Designing an antibody Fv against a bacterial nucleotidyltransferase

The site on this bacterial nucleotidyltransferase posed a problem of mixed chemistry. A loop of leucine, proline and serine residues offered nonpolar surface alongside polar backbone groups, while the neighbouring helices carried glutamate and lysine. A binder covering such a surface has to displace water from the nonpolar parts without leaving the polar and charged groups short of partners.

Target sequence: MIKYGKFRDLLKLVEEQHHRLQALAKQADTELWVLQAVKESAVQRFETCWDCLWKVLKRYLNEELNLPEVPNAPNPILRLAGGALILPSSVGQWLKYALTRIDTSHDYSGEKADIALAILDDFVKDAVALYEKMTQERWQSDL

Starting Fv, heavy and light variable domains: VH: QVQLQQSGTELVMPGASVKMSCKASGYTFTSDYMHWVKQRPGQGLEWIGSIFPYTGYTSHNEKFKGKATLTVDESSSTAYMQLSSLTSEDSAVYFCSRLFVGPYDESYWGQGTSVTVSS VL: DIVLTQSPAILSVSPGERVSFSCRASQNVYLFLHWYQQRTNESPRLIIKYVSQLSSGIPSRFSGSGSGTDFTLSINSVESEDIADYYCQQTYSEGLTFGGGTKLELK

Here is the predicted structure of the unmutated complex.
């Protein structure tokens, strides 16, 4: 039996920090160090959520769909999920999330972090849809 | 119990457009693809395209890009397909379907909407 | 587009006989090959998913096998209720496709 609690909790953390970042970006007098701290937290939450997400997806493909020889790497798993009709958007978009995760782990520059932040809205929407698909539960946002 | 109820038979003129519906019940409409499939009389199945209601993501058979437009209304759990610039080649039965669903073994199909294009 | 070629177009059999349906893909579809049954004047229904997994409620006389580009649906003892059209379908690519179908009929 797949336990989704950790994935759910990490996704809520991404959703919350994305929302806070949007609010801070609208405030004209936000200090740069505060904005930077929230950006760093948002990127870290994305990374942790992504790492959990693809592992839960691997278990779903193996245990719920009974697919044989499920790979132990994000890109092949995403391609399998695409063929199983469970990804809520294109496989290309999901491969972009995987690439973004790798890029943030290799480069701490503001540019790579900004790229990750730019995809958060799409990622949260897609991850919520995938959560609902795998669990058959409605997403309940804390926002 | 899962049910897909499609709109009724359409008799239309060449060059017109038609919009058909597929009302879903008995499952979480927003978390599954809705597929559309064409079947001409006495012929096989042809996939038209699909839509994921929650994200609005669509995918189409190249033959039907520009011909078929897929939309949803989440509040009524209803999927729609609009066919434009109708010709006699569009005369067919059109099915909506989940094809198959993740942990479910079942494939659910609507009863089909018959479209006849004639002058 | 991935082309699925089903053969033969028509299978004529007596009740109790074993029958096999062939589906050949124009490229490797891995395990993303599924089978549907459509009886006259009915909507299609899924019978096999992922090459060999029997759908819920489908009799055990149905089975699927194959890999890569060559796939087979089998009925080990045909019954009268099995008279239908059979289609293979792939979901490997984003452009989903069905095979042309094989009609099963009684002699």

No assay was carried out, so every structure and every effect on binding described here is a model's prediction. Binder residues carry the prefix H: or L: for the heavy or light chain, and target residues carry none. Numbering is sequential along each chain and follows no antibody convention.

In the starting model, H:Tyr33, H:Leu99, H:Phe100 and L:Thr91 gathered around Leu85 of the target loop. CDR-H2, the second heavy-chain binding loop, covered Pro88 to Ser90 and the helix around Ala129. H:Asp32 formed a salt bridge with Lys133, and the light chain lay against Leu67, Leu80 and Gly83. A script chose the substitutions and applied each set to the working design, meaning the best design so far.

Candidate 1. The variant combining H:Tyr54 to Ile, H:Thr55 to Val and H:Tyr57 to Asp, all in CDR-H2, was predicted to be strongly affinity-lowering. In the starting design, H:Tyr54 had rested on Lys125, Val128 and Ala129, H:Thr55 had touched Pro88 and hydrogen-bonded to its backbone, and H:Tyr57 had covered Pro88, Ser89 and Ser90. The variant could not be placed reliably on the target, so its contacts were unknown. Valine lacks the hydroxyl of threonine, and the other substitutions removed aromatic rings, but the blame could not be divided among them. The starting Fv remained the working design.

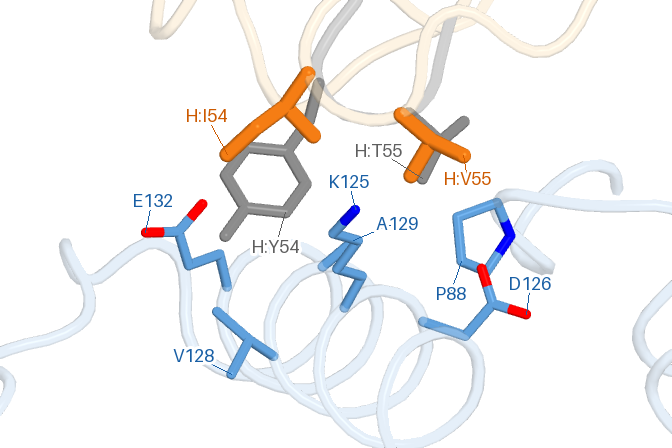
H:Tyr54 to Ile and H:Thr55 to Val, with old side chains in gray, new ones in orange, and target residues including Pro88, Lys125, Val128 and Ala129 in blue. Throughout, dashed lines are the polar contacts of just the one model drawn; the text goes by what most predictions agree on, which may be fewer bonds.

Candidate 2. For the binder in complex with the target, H:Phe52 to Tyr was modelled as an affinity-enhancing change. This CDR-H2 phenylalanine had contacted Pro88 and Ala129, whereas the tyrosine kept only Pro88. The substitution preserved an aromatic ring against proline, generally a favorable pairing, and added a hydroxyl. No hydrogen bond from that hydroxyl to the target appeared, so the contacts did not explain the gain. H:Tyr52 was carried forward.

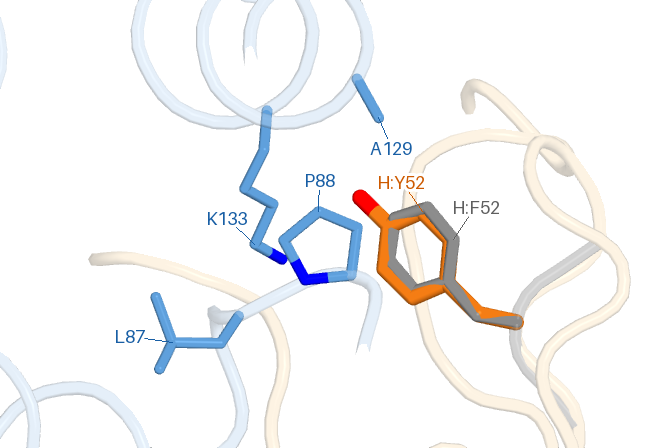
H:Phe52 to Tyr, with target Leu87, Pro88, Ala129 and Lys133.

Candidate 3. If H:Tyr57 to Leu, H:Pro103 to Asp and L:Phe32 to Ile were applied together, binding was expected to go down sharply. In the working design, H:Tyr57 now lay on Ser89 and Ser90, H:Pro103 in CDR-H3 on Glu64 and Leu65, and L:Phe32 in CDR-L1 on Leu80 and Gly83. No trustworthy arrangement of the new complex emerged. An aspartate near Glu64 might have been repelled, and branched side chains might have fitted poorly where flat rings had been, but neither idea was tested separately here. None of the substitutions was kept.

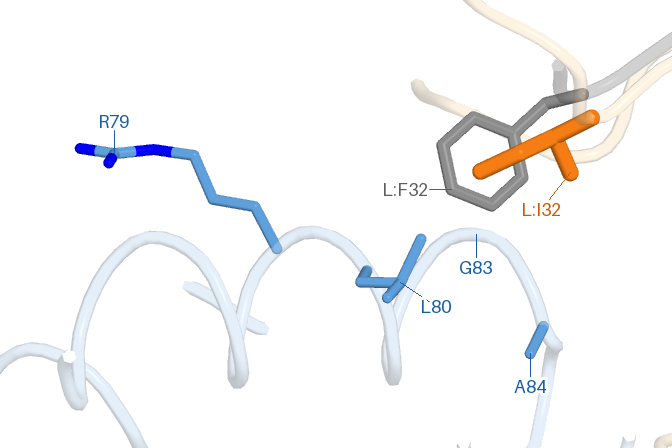
L:Phe32 to Ile, laid onto the earlier design's pose, with target Arg79, Leu80, Gly83 and Ala84.

Candidate 4. H:Tyr52 to Val was a large predicted loss for binding. Valine still reached Pro88, but nearby H:Thr55 lost its packing against that proline. New contacts in CDR-H1 did not compensate, although H:Thr30 hydrogen-bonded to Glu132 and H:Ser31 met Ala129 and Glu132. The result suggested that a broad ring at this position supported the fit around Pro88 in a way that a short, branched side chain could not. The working design retained H:Tyr52.

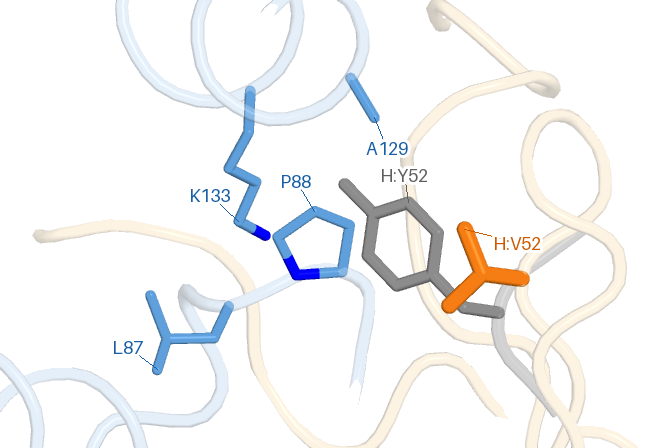
H:Tyr52 to Val, with target Leu87, Pro88, Ala129 and Lys133.

Candidate 5. Per the model, H:Pro103 to Ala in CDR-H3 probably enhanced recognition of the target. Proline had pressed against Glu64 and Leu65, and alanine touched Leu65 alone. Its methyl group suited the leucine, and removing the proline ring both frees the backbone and restores an amide hydrogen. The loop may therefore have settled with less strain, although the contacts alone did not account for the improvement. H:Ala103 joined H:Tyr52 in the working design.

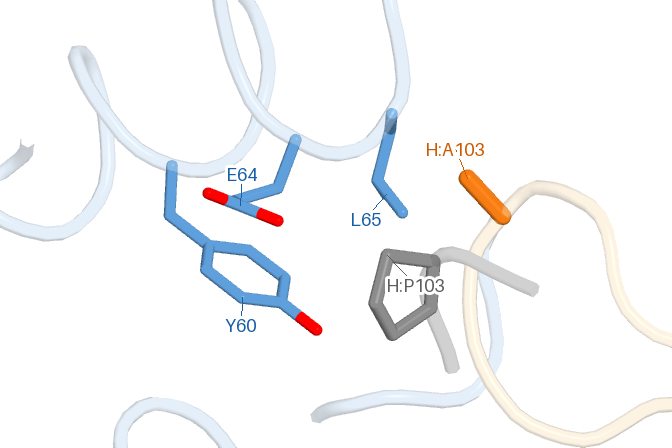
H:Pro103 to Ala, with target Tyr60, Glu64 and Leu65.

Candidate 6. With H:Tyr57 to Ala, the computed affinity of the binder for the target fell steeply. The tyrosine had spanned Ser89 and Ser90, but alanine reached only Ser89. The surroundings shifted too: H:Tyr33 left Leu85 for Pro88 and a hydrogen bond to the Ser89 backbone, H:Tyr52 picked up Ala129, and H:Thr55 no longer nestled against Pro88. The ring plausibly both covered the serines and kept its neighbours in register with the target loop. The substitution was discarded.

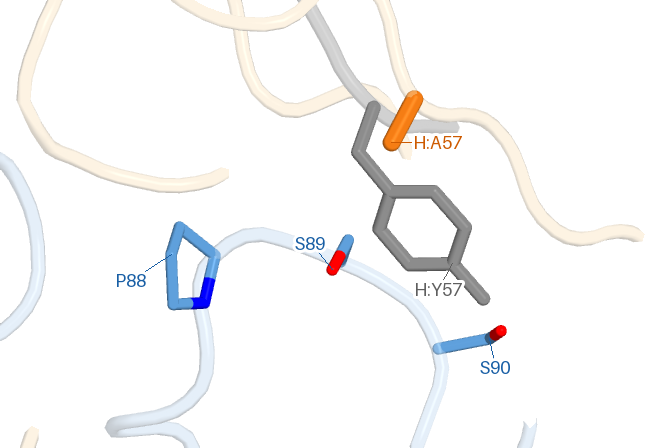
H:Tyr57 to Ala, with target Pro88, Ser89 and Ser90.

Candidate 7. The variant carrying H:Ser31 to Val, H:Tyr57 to Phe and L:Leu31 to Ile was predicted to be affinity-preserving. In CDR-H1, valine packed against Glu132 and Lys133, which serine had only grazed. H:Phe57 kept Ser89 and Ser90 and added Pro88, while in CDR-L1 the isoleucine exchanged Leu67 for Pro68 and Leu80. The added contact brought no net benefit. The hydroxyl of H:Tyr57 appeared dispensable, though opposing effects among the substitutions could have cancelled. The working design was unchanged.

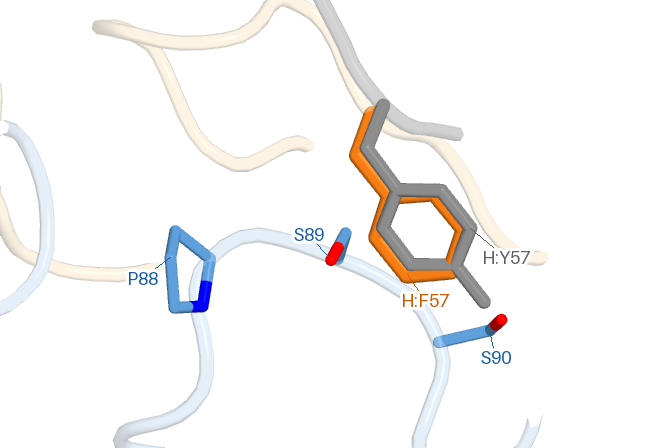
H:Tyr57 to Phe, with target Pro88, Ser89 and Ser90.

Candidate 8. In the modelled complex, H:Thr28 to Asn was an affinity-neutral change. This CDR-H1 threonine had made no lasting contact with the target, and asparagine merely brushed Gln136. One small polar residue replaced another at the rim, where both probably faced mostly water. The substitution was not adopted.

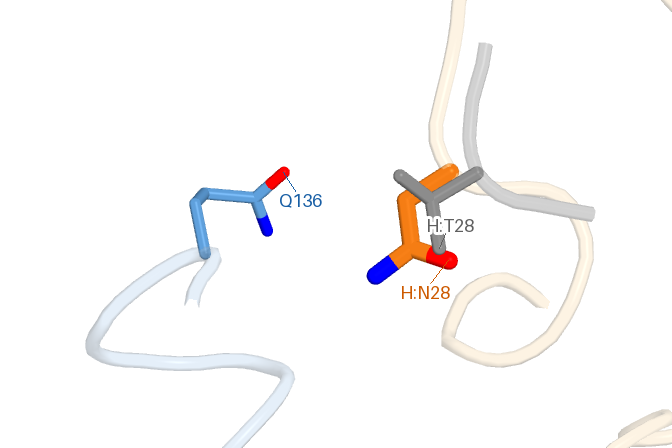
H:Thr28 to Asn, with target Gln136.

Candidate 9. When H:Tyr54 to Phe was applied to the binder, predicted binding stayed about flat. Either ring lay against Val128 and Ala129 on the target helix. These nonpolar side chains offer nothing to a hydroxyl, which was probably why its removal mattered little. The working design kept the tyrosine.

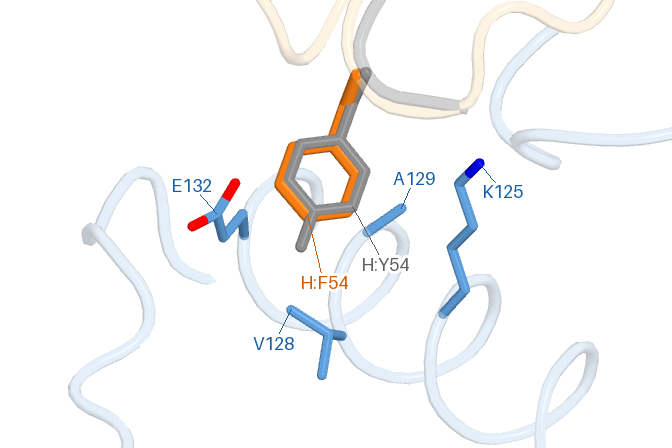
H:Tyr54 to Phe, with target Lys125, Val128, Ala129 and Glu132.

Candidate 10. H:Tyr57 to Val was a heavy computed loss for binding. Like alanine, valine held Ser89 but missed Ser90, and H:Tyr33 again came away from Leu85. H:Tyr54 gained contact with Lys125, and H:Tyr104 packed against and hydrogen-bonded to Gln136, without making up the difference. Nonpolar character alone thus seemed insufficient in place of H:Tyr57, where the reach and flatness of a ring probably counted. Valine was rejected.

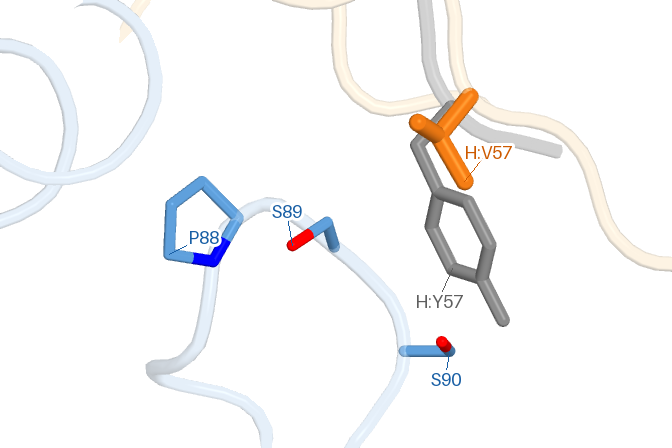
H:Tyr57 to Val, with target Pro88, Ser89 and Ser90.

Candidate 11. Per the model, H:Tyr57 to Lys probably impaired recognition of the target, and by a wide margin. Lysine touched Ser89 and formed a new salt bridge with Asp126, but it gave up Ser90, and H:Thr55 lost its packing on Pro88. A salt bridge must repay the cost of stripping water from its charges and ordering a flexible side chain, and this one apparently could not replace the ring. Loss of Ser90 was common to alanine, valine and lysine. The tyrosine stayed.

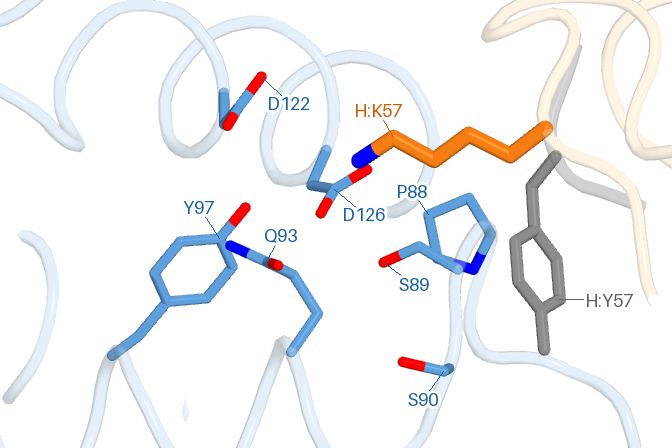
H:Tyr57 to Lys, with target residues including Pro88, Ser89, Ser90 and Asp126.

Candidate 12. With H:Tyr57 to Asp, H:Leu99 to Asp and L:Tyr50 to Gly, the predicted affinity fell far below that of the working design. Beforehand, H:Tyr57 had covered Ser89 and Ser90, H:Leu99 in CDR-H3 had lightly touched Leu85, and L:Tyr50 in CDR-L2 had rested on Leu67. The model found no dependable binding geometry for the variant. Removing the rings and placing a charge near Leu85 were all plausible liabilities, but their shares could not be separated. Nothing was carried forward.

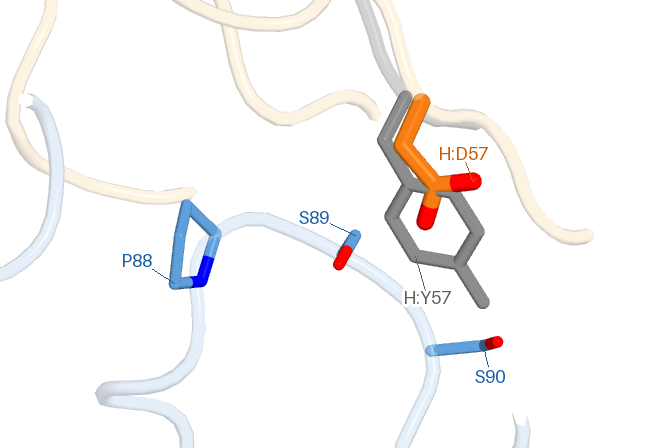
H:Tyr57 to Asp, with target Pro88, Ser89 and Ser90.

Candidate 13. The L:Tyr50 to Thr variant was predicted to be affinity-lowering. Tyrosine had sat against Leu67, which the shorter threonine scarcely reached. L:Leu31 gained a contact with Pro68, but this apparently did not offset the poorer burial of the target leucine. L:Tyr50 was retained.

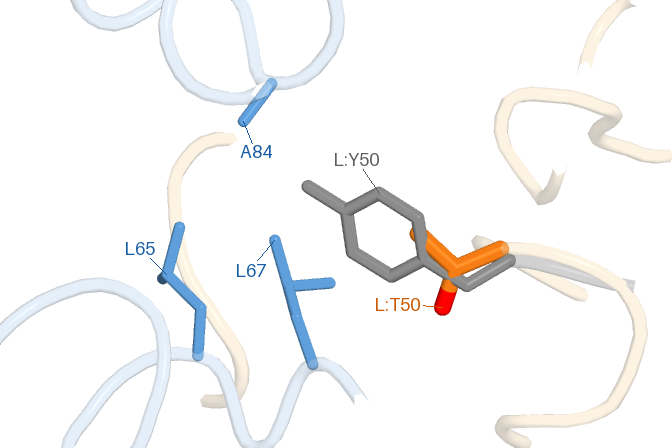
L:Tyr50 to Thr, with target Leu65, Leu67 and Ala84.

Candidate 14. For the bound Fv, H:Asp32 to Glu in CDR-H1 was computed to be an affinity-reducing change. Glutamate preserved the salt bridge with Lys133 and even added packing against it, so the contacts did not explain the loss. One possibility was that aspartate already spanned the distance well, and the extra methylene only added flexibility or crowding. The working design kept H:Asp32.

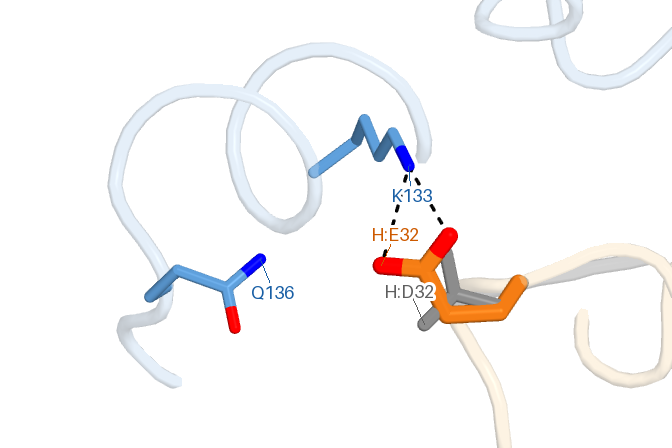
H:Asp32 to Glu, with target Lys133 and Gln136.

Candidate 15. If H:Tyr54 to Ser, H:Tyr57 to Phe and H:Tyr104 to Lys were applied together, binding was expected to go up. Serine surrendered the packing on Val128 and Ala129, keeping only a glancing touch on the latter. H:Phe57 covered Pro88 as well as Ser89 and Ser90. In CDR-H3, lysine formed a salt bridge with Glu64, which the tyrosine had only skimmed, and elsewhere L:Tyr50 gained Ala84. The new charge pair was an attractive explanation, since H:Phe57 had also appeared in the neutral candidate 7, but no variant isolated it. All three substitutions entered the working design.

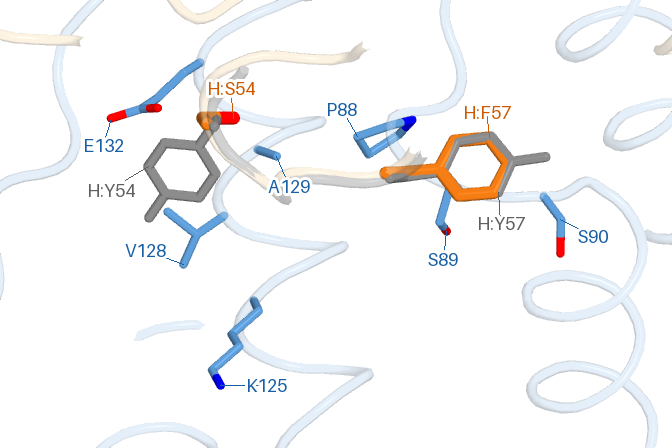
H:Tyr57 to Phe and H:Tyr54 to Ser, with target residues including Pro88, Ser89, Ser90, Val128 and Ala129.

Candidate 16. L:Leu31 to Ile was binding-neutral in the prediction. Leucine had made marginal contact with Leu67 and Leu80, and isoleucine was similarly loose against these and Pro68. With so little engagement, the position of the side-chain branch probably made little difference. The leucine was kept.

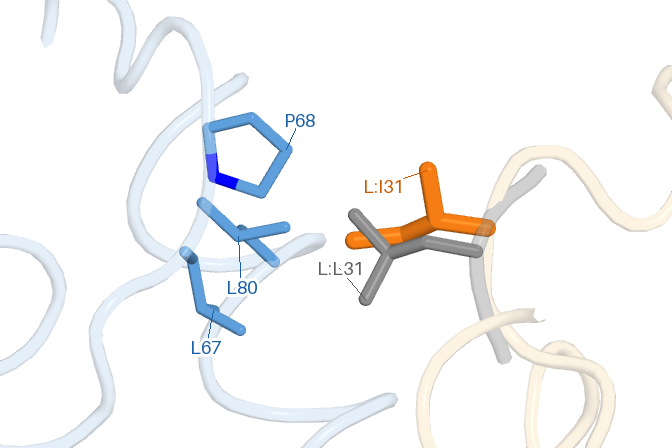
L:Leu31 to Ile, with target Leu67, Pro68 and Leu80.

The best design overall was candidate 15, which differed from the start by H:Phe52 to Tyr, H:Tyr54 to Ser, H:Tyr57 to Phe, H:Pro103 to Ala and H:Tyr104 to Lys. It was predicted to bind far better than the starting Fv, and its interface was modelled with confidence.

Final sequence: VH: QVQLQQSGTELVMPGASVKMSCKASGYTFTSDYMHWVKQRPGQGLEWIGSIYPSTGFTSHNEKFKGKATLTVDESSSTAYMQLSSLTSEDSAVYFCSRLFVGAKDESYWGQGTSVTVSS VL: DIVLTQSPAILSVSPGERVSFSCRASQNVYLFLHWYQQRTNESPRLIIKYVSQLSSGIPSRFSGSGSGTDFTLSINSVESEDIADYYCQQTYSEGLTFGGGTKLELK

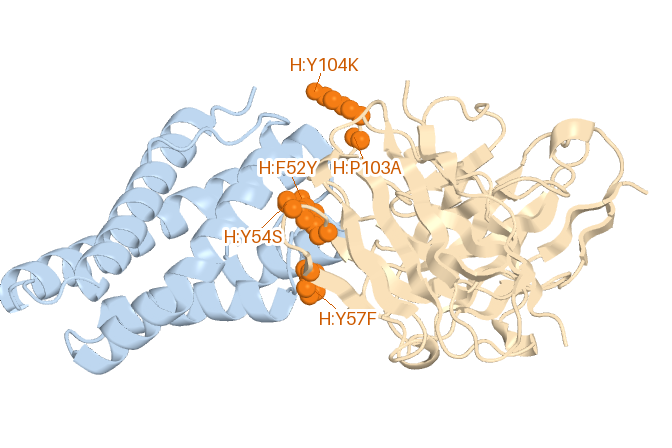
The whole final complex, with the target in pale blue, the binder in pale orange, and side chains that differ from the start as orange spheres.

The predictions favored a binder that covered the target loop from Leu85 to Ser90 with aromatic rings. Tyrosine did best at H:52, against Pro88, and H:57 called for phenylalanine or tyrosine across Ser89 and Ser90. In the final model, H:Tyr33, H:Phe100 and L:Thr91 surrounded Leu85, L:Phe32 lay on Leu80 and Gly83, and H:Tyr33, H:Thr55, L:Thr91 and L:Glu94 hydrogen-bonded to the target backbone, although none of these was varied alone.

Around that core, the model preferred tyrosine to threonine at L:50 beside Leu67, alanine to proline at H:103 beside Leu65, and aspartate to glutamate at H:32 opposite Lys133. Lysine at H:104, facing Glu64, and serine at H:54 were favored only as part of a combination, while H:28 and L:31 tolerated conservative swaps. The predictions argued most strongly against valine at H:52 and against short or charged replacements for the ring at H:57, even when these brought a new hydrogen bond or salt bridge.